# Side-chain recognition between a minibinder and EIIAB-Man

Sequence of the target, EIIAB-Man: MKINLVRIDDRLIHGQVATVWSKEANAQRIIICSDEVAKDQIRKTLLLQVGPPGVKVSVVDVAKAVRVYNNPKYEKDTVFFLYTCPQDVLRMAEAGVPIKSVNIGGMAFKTGKTQITKAVSVDESDIAAFKKLHEMGIELEIRPVATDKKVDLMSKIEGIEG

Sequence of the starting minibinder: GIEASKKSLLEYLDSRSDEDYRELGDIYGLENLVKAFAKVLKEEEKNLSEEERKKFFERLRKIAEKYKKKGLYPENVEELLKEIEQ

In silico complex, binder last:
Amino acid sequence: MKINLVRIDDRLIHGQVATVWSKEANAQRIIICSDEVAKDQIRKTLLLQVGPPGVKVSVVDVAKAVRVYNNPKYEKDTVFFLYTCPQDVLRMAEAGVPIKSVNIGGMAFKTGKTQITKAVSVDESDIAAFKKLHEMGIELEIRPVATDKKVDLMSKIEGIEG
Amino acid sequence: GIEASKKSLLEYLDSRSDEDYRELGDIYGLENLVKAFAKVLKEEEKNLSEEERKKFFERLRKIAEKYKKKGLYPENVEELLKEIEQ
């Protein structure tokens, strides 16, 4: 598979993703990669219903996403990988999937998280995963909207202990 | 296998709050959420007991009633809920 975009967006396929980010990715497939979402038949069915026209949407856990990436059948396929959290991205990268850059589009505030931008809130576990991704040489850039300027995520979590 | 998938579905649905599913309704629309429940109940019909189907439907109705109280309840949703109830 050829990775055209890797994005973290805890809302997954919503209006921006269906219209702007899917076109920005210009990929044949959106693979939603989440152990949590892969178990949720209601949310999976919802996501398959709201996918953009002309793009194949799949919902899989991380182990399945790694197997699909390594499957010769899909070697020439272009993919937009979509995640809810950095921990699942890290597991994907640690499995040897060659992620070069991660767009952080949205991580909603919830009790126990620290807001670092309007669109992104993080907890200690999120910070730990981001630090490991950074140590692997992976770019981490915040852009909720595709036309926004990139904001370095690491600059926003400096001095926040995970 | 299929037994592991059924067990995972029921366990996951029981672990999620009504607020979690209401959030999906707010993001994607109540009609789409109801359609998703309808499709899952139909696809899993042979794997669910009558009691399990009633449990899923009661949760869906409870979620939808919160929208009704707020005046955000499209009339086509009531028709969909009645179809699922059968």

All structures and binding outcomes described here were computed, and none came from experiment.

## Candidate 1

Mutating binder tyrosine 12 to arginine, tyrosine 21 to arginine and phenylalanine 37 to methionine was predicted to impair binding severely. In the baseline, the best design at the time, Tyr12 lay against target Lys39 and Asp40, while Tyr21 and Phe37 both covered target Ile42. The candidate had no reliable docking arrangement. Stripping aromatic cover from the nonpolar Ile42 was a plausible cause, although the mutations could not be judged separately.

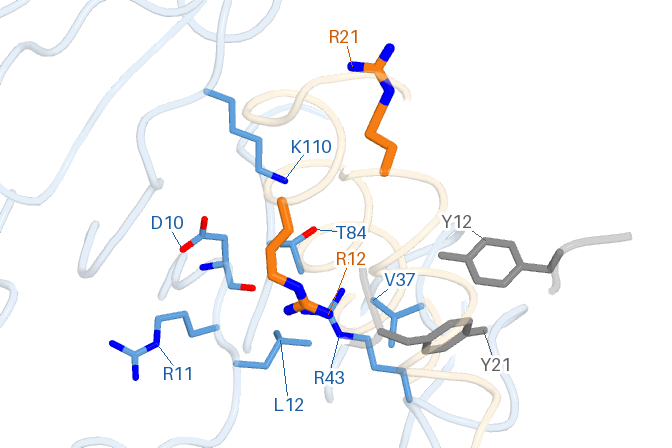
Tyrosines 12 and 21 to arginine, overlaid on the baseline pose, with old side chains gray, new ones orange and target residues, including Arg11 and Arg43, blue. Throughout, dashed lines are the polar contacts of just the one model drawn; the text goes by what most predictions agree on, which may be fewer bonds.

## Candidate 2

Changing binder isoleucine 27 to leucine was predicted to be neutral. Either isomer rested against target Arg11, suggesting that this contact tolerated a shift in branching. Elsewhere, binder Val40 lost touch with target Thr45. The mutation was not retained.

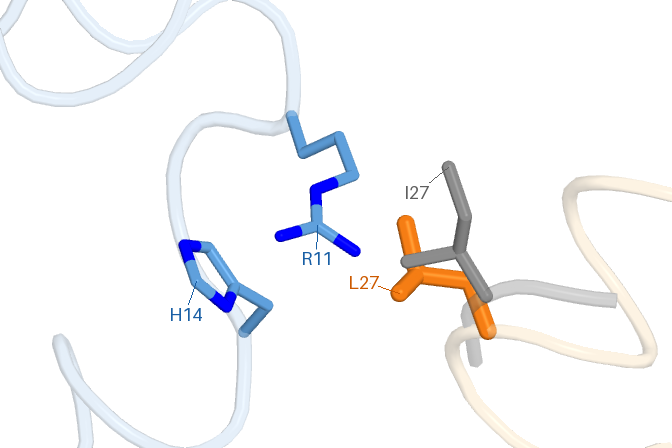
Isoleucine 27 to leucine, with target Arg11 and His14.

## Candidate 3

With binder serine 8 mutated to glutamate, phenylalanine 37 to isoleucine and valine 40 to threonine, predicted binding was greatly reduced. Ser8 had only grazed target Lys39, but Phe37 and Val40, both on the binder's third helix, had met target Ile42, and Val40 also reached Gln41 and Thr45. No credible complex emerged. A smaller side chain at 37 and a hydroxyl at 40 may have spoiled this nonpolar patch.

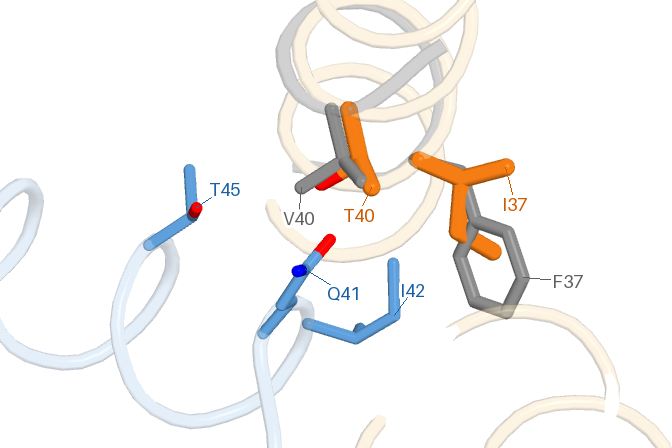
Valine 40 to threonine and phenylalanine 37 to isoleucine, with target Gln41, Ile42 and Thr45.

## Candidate 4

The single mutation of binder arginine 16 to alanine was predicted to be strongly deleterious. From its loop, Arg16 had formed salt bridges with target Glu36 and Asp40, despite the like charge of target Arg43 nearby. Alanine offered neither charge nor reach, and the binder's placement became uncertain. A long cationic side chain therefore seemed important beside these acidic residues.

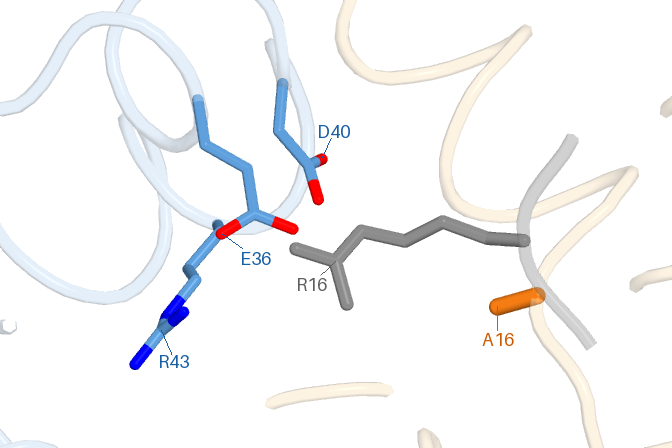
Arginine 16 to alanine, overlaid on the baseline pose, with target Glu36, Asp40 and Arg43.

## Candidate 5

Binder tyrosine 21 to lysine, isoleucine 27 to valine and alanine 36 to arginine were together predicted to be very harmful. The original residues had contacted target Ile42, Arg11 and the Thr45–Leu46 pair, respectively. The model could not settle on a binding mode, perhaps because long, charged side chains now faced a largely nonpolar stretch of target helix.

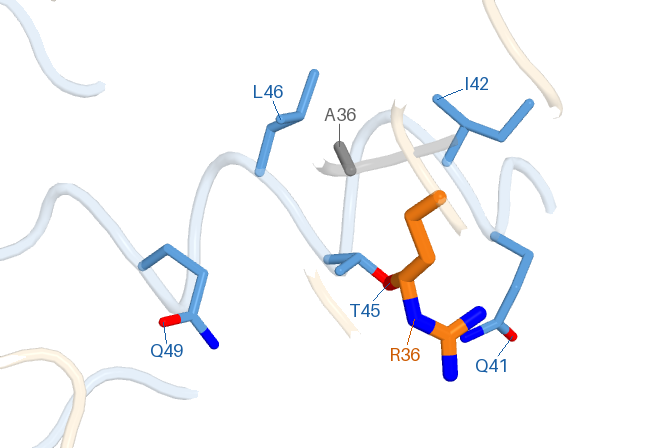
Alanine 36 to arginine, with target Ile42, Thr45, Leu46 and Gln49.

## Candidate 6

Predicted binding fell sharply on mutation of binder serine 8 to valine, leucine 13 to tyrosine and alanine 36 to leucine. Ser8 and Leu13 had made only glancing contact with target Lys39 and Ile42, whereas Ala36 sat against Thr45 and Leu46. All the replacements were larger, so crowding might explain the absence of a dependable complex.

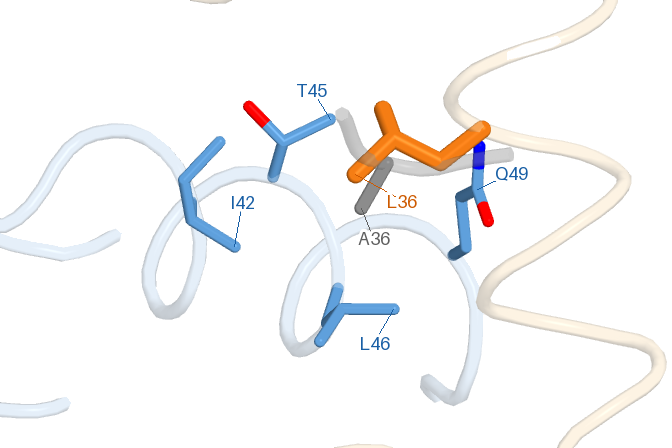
Alanine 36 to leucine, with target Ile42, Thr45, Leu46 and Gln49.

## Candidate 7

Mutating binder leucine 10 to aspartate, tyrosine 12 to phenylalanine and leucine 24 to lysine was predicted to impair binding greatly. No convincing docking remained. Leu24 had lain against target Arg43 and Leu46, where lysine could have been repelled by the former and poorly matched to the latter. Tyr12 also lost its hydroxyl near target Asp40. Leu10 had no persistent target contact, but aspartate might have destabilized the binder's first helix.

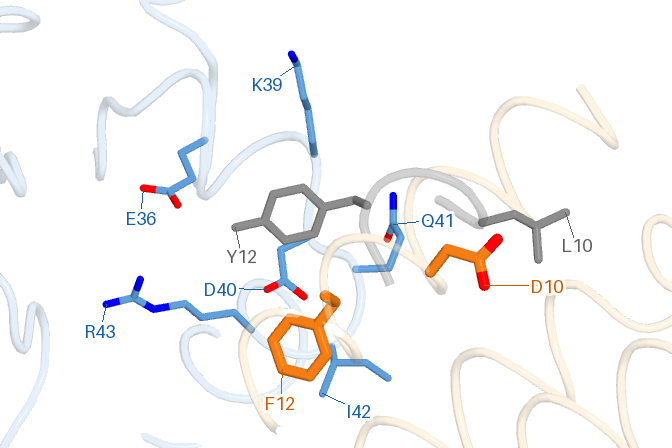
Tyrosine 12 to phenylalanine and leucine 10 to aspartate, overlaid on the baseline pose, with target Lys39, Asp40 and Gln41.

## Candidate 8

The combination of binder tyrosine 21 to histidine, alanine 36 to glutamine and valine 40 to lysine was predicted to be highly deleterious. These positions had covered target Ile42, Thr45 and Leu46, and the candidate could not be placed with confidence. Each replacement was more polar, and burying such groups without partners would probably have been costly.

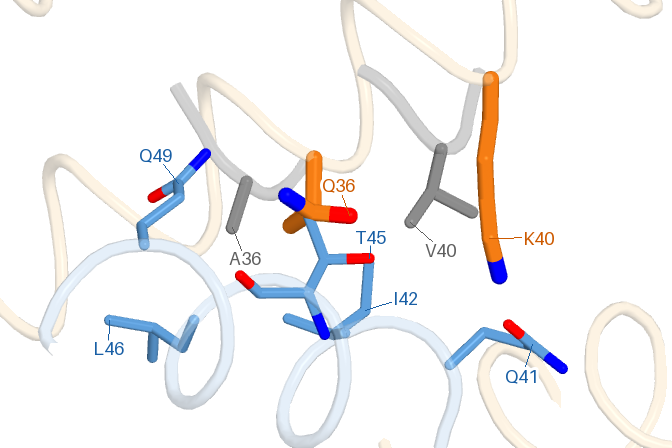
Alanine 36 to glutamine and valine 40 to lysine, overlaid on the baseline pose, with target Gln41, Ile42, Thr45 and Leu46.

## Candidate 9

When binder serine 8 was changed to glutamate, alanine 36 to tyrosine and phenylalanine 37 to lysine, predicted binding was drastically reduced. The complex was poorly defined. A bulky ring may not have fitted where Ala36 met target Thr45 and Leu46, and lysine seemed a poor substitute for the phenyl ring on target Ile42.

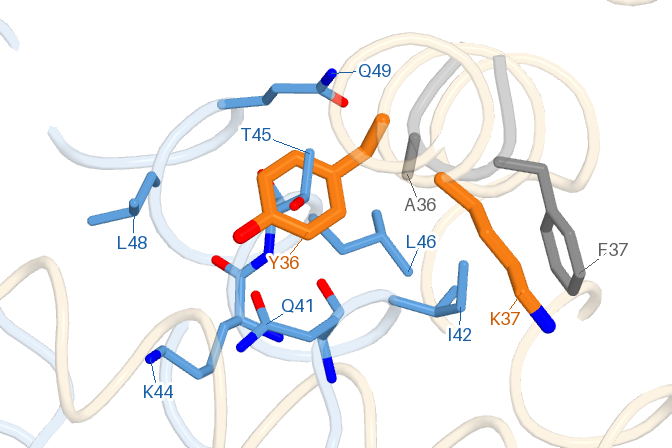
Alanine 36 to tyrosine and phenylalanine 37 to lysine, overlaid on the baseline pose, with target Ile42, Thr45 and Leu46.

## Candidate 10

Binder leucine 9 to glutamine, leucine 24 to tyrosine and alanine 36 to valine left predicted binding essentially unchanged. Gln9 stayed against target Gln41 and hydrogen-bonded to its backbone. Tyr24 kept the contacts with target Arg43 and Leu46, reached Ile42 and hydrogen-bonded to Asp40. Val36 added target Ile42 to its neighbors, and binder Leu13 also settled against it. However, binder Lys39 and Val40 both lost contact with target Thr45, possibly offsetting these gains. The baseline was kept.

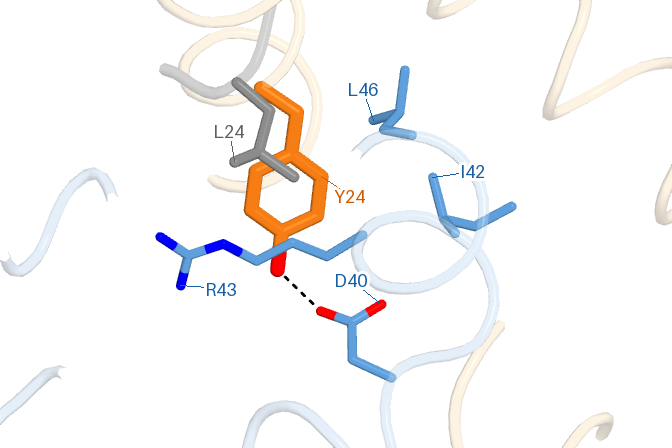
Leucine 24 to tyrosine, with target Asp40, Ile42, Arg43 and Leu46.

## Candidate 11

Mutation of binder isoleucine 2 to serine was predicted to improve binding. Neither residue made lasting contact with the target from this N-terminal loop. Binder Arg16 lost its salt bridge to target Asp40, while keeping the one to Glu36. The contacts did not explain the gain. This candidate became the baseline.

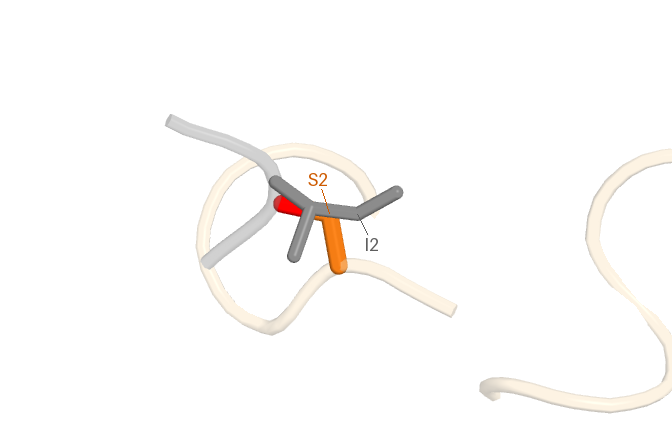
Isoleucine 2 to serine, with the old binder overlaid on the new pose and no target residue near enough to be drawn.

## Candidate 12

Changing binder arginine 16 to histidine, tyrosine 28 to glutamate and alanine 36 to serine was predicted to be severely harmful. Tyr28 had hydrogen-bonded to the backbone of target Arg11 and Ile13 while nestling against Ile13, Leu46 and Val50. Glutamate was unlikely to fill both roles, and the mostly uncharged histidine was unlikely to preserve the salt bridge to target Glu36. Ser36 also brought a hydroxyl toward target Leu46. No trustworthy complex was obtained.

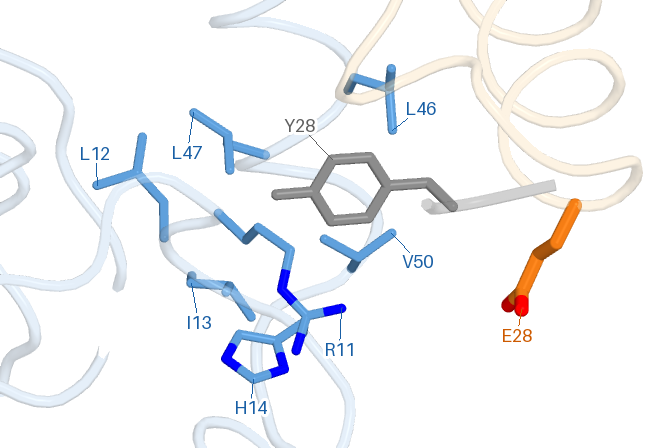
Tyrosine 28 to glutamate, overlaid on the baseline pose, with target Arg11, Ile13, Leu46 and Val50.

## Candidate 13

Binder isoleucine 27 to leucine, alanine 36 to glutamate and phenylalanine 37 to tyrosine were jointly predicted to impair binding markedly. The docking was unresolved. Since Leu27 alone had been predicted to be harmless, the likelier causes were the carboxylate facing target Thr45 and Leu46, the hydroxyl added near target Ile42, or both.

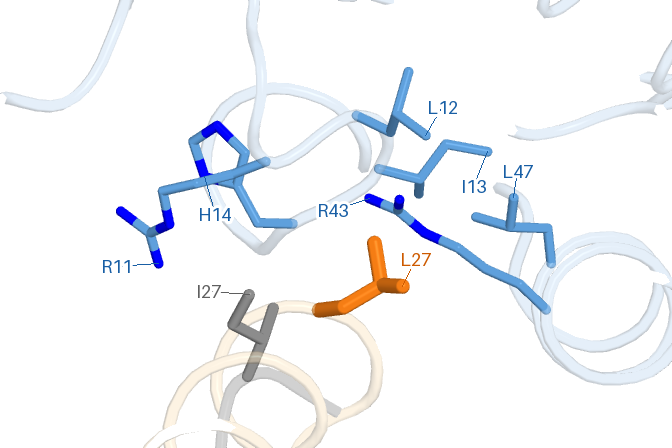
Isoleucine 27 to leucine, with target Arg11, Ile13 and His14.

## Candidate 14

Predicted binding was about the same after mutation of binder glutamate 44 to threonine. Glu44 had only brushed target Gln41, and the shorter threonine made no consistent contact, suggesting a peripheral position. Binder Val40 again slipped away from target Thr45. The baseline stood.

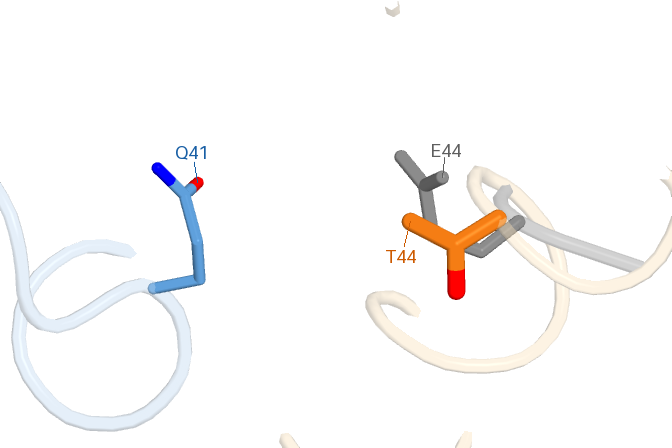
Glutamate 44 to threonine, with target Gln41.

## Candidate 15

Mutating binder arginine 16 to lysine, isoleucine 27 to leucine and phenylalanine 57 to valine was predicted to be beneficial. Lys16 preserved the positive charge but gave up the salt bridge to target Glu36 and only skimmed Asp40. Leu27 stayed on target Arg11 and also reached His14. Position 57, in the fourth helix, had no regular target contact before or after. The contacts offered no clear explanation, particularly as Leu27 alone had been predicted to be neutral. All three mutations entered the baseline.

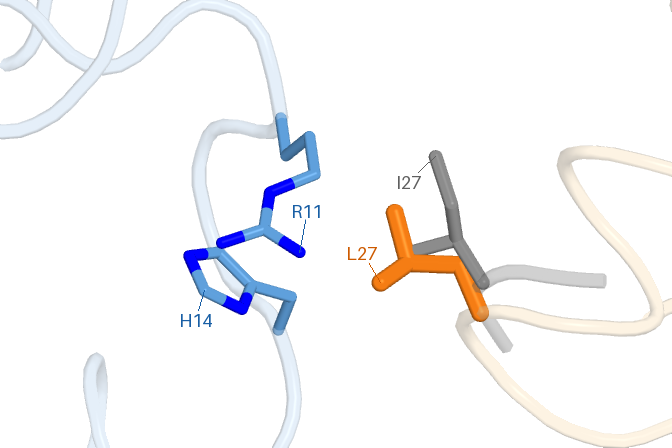
Isoleucine 27 to leucine, with target Arg11 and His14.

## Candidate 16

With binder tyrosine 12 mutated to glutamate, lysine 16 to arginine and leucine 33 to isoleucine, predicted binding was much reduced. Here the complex remained interpretable. Glu12 touched target Gln41 and Ile42 and hydrogen-bonded to the Gln41 backbone, but placed a negative charge near Asp40, where the tyrosine ring had rested. Arg16 bridged to target Asp40, and Ile33 made firmer contact with target Leu46. Binder Tyr28 gained target Leu47, while binder Leu24 lost target Arg43. Repulsion and loss of the ring at position 12 may have outweighed the new contacts.

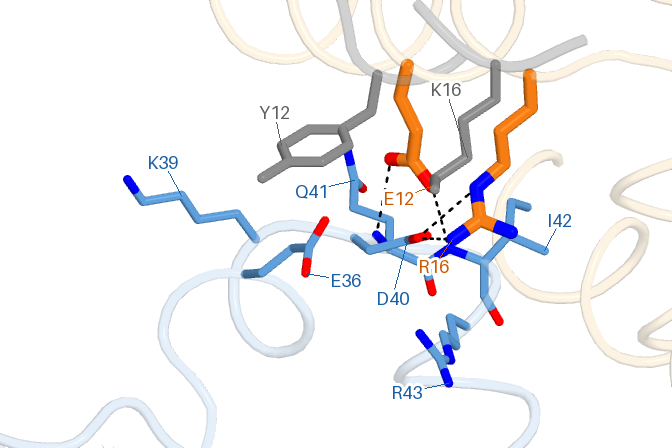
Tyrosine 12 to glutamate and lysine 16 to arginine, with target Glu36, Asp40, Gln41 and Ile42.

## Candidate 17

Binder tyrosine 21 to phenylalanine, glutamate 44 to asparagine and isoleucine 84 to valine were together predicted to improve binding. Phe21 kept an aromatic ring on target Ile42. Glu44 had hydrogen-bonded to target Gln41 in this baseline, whereas Asn44 hardly reached it, and position 84 stayed clear of the interface.

Binder Tyr12 exchanged its contact with target Lys39 for one with Gln41, and formed hydrogen bonds to Asp40 and the Ile42 backbone. Binder Leu9 and Leu27 lost target Gln41 and His14, respectively. Better seating of Tyr12 may have contributed, but no single mutation could be credited. All three were carried forward.

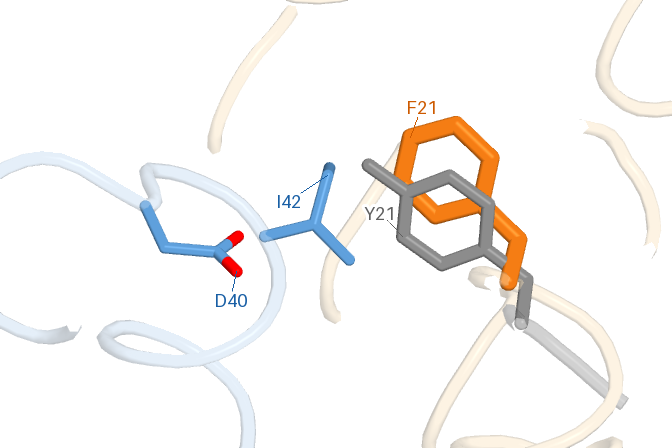
Tyrosine 21 to phenylalanine, with target Asp40 and Ile42.

## The resulting design

Candidate 17 was the best overall, with a confidently modelled interface and predicted binding greatly improved over the start. It carried Ser2, Lys16, Phe21, Leu27, Asn44, Val57 and Val84.

Final sequence: GSEASKKSLLEYLDSKSDEDFRELGDLYGLENLVKAFAKVLKENEKNLSEEERKKFVERLRKIAEKYKKKGLYPENVEELLKEVEQ

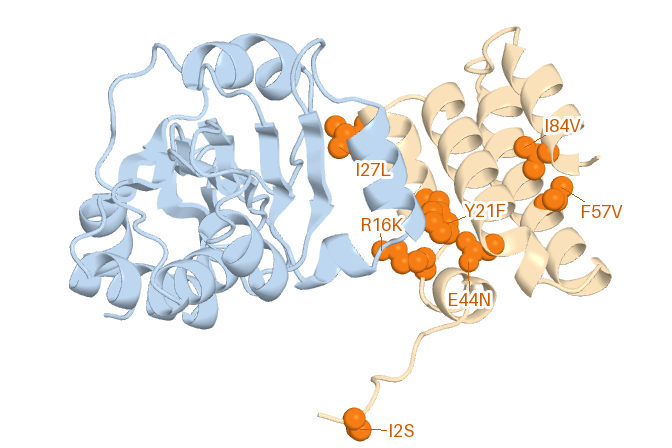
The final complex, with the target pale blue, the binder pale orange and side chains that differ from the start as orange spheres.

## What the predictions favored

The predictions favored nonpolar cover for the target helix bearing Ile42, Thr45 and Leu46. Binder Phe21, Phe37 and Val40 surrounded Ile42, while Leu24 and Ala36 met Leu46. Ala36 and binder Lys39 also lay against target Thr45, and the Ala36 backbone hydrogen-bonded to target Gln49. Position 21 appeared to need a hydrophobic ring, position 24 accepted leucine or tyrosine, and position 36 was tolerated only as alanine or valine.

Around this patch, the favored binder had tyrosines that combined packing with hydrogen bonding: Tyr12 at target Asp40 and Ile42, and Tyr28 at the target's Arg11–Ile13 loop, beside which position 27 accepted leucine or isoleucine. Binder position 16 called for a long, positive side chain, and in the final model its lysine formed a salt bridge with target Asp40.

The predictions argued against alanine at binder position 16, an acid at 12 or 28, lysine at 24, bulk at 36, and charged or more polar groups at 21, 36, 37 and 40. Only the first was tested in isolation, so the others remained inferences from combined mutations.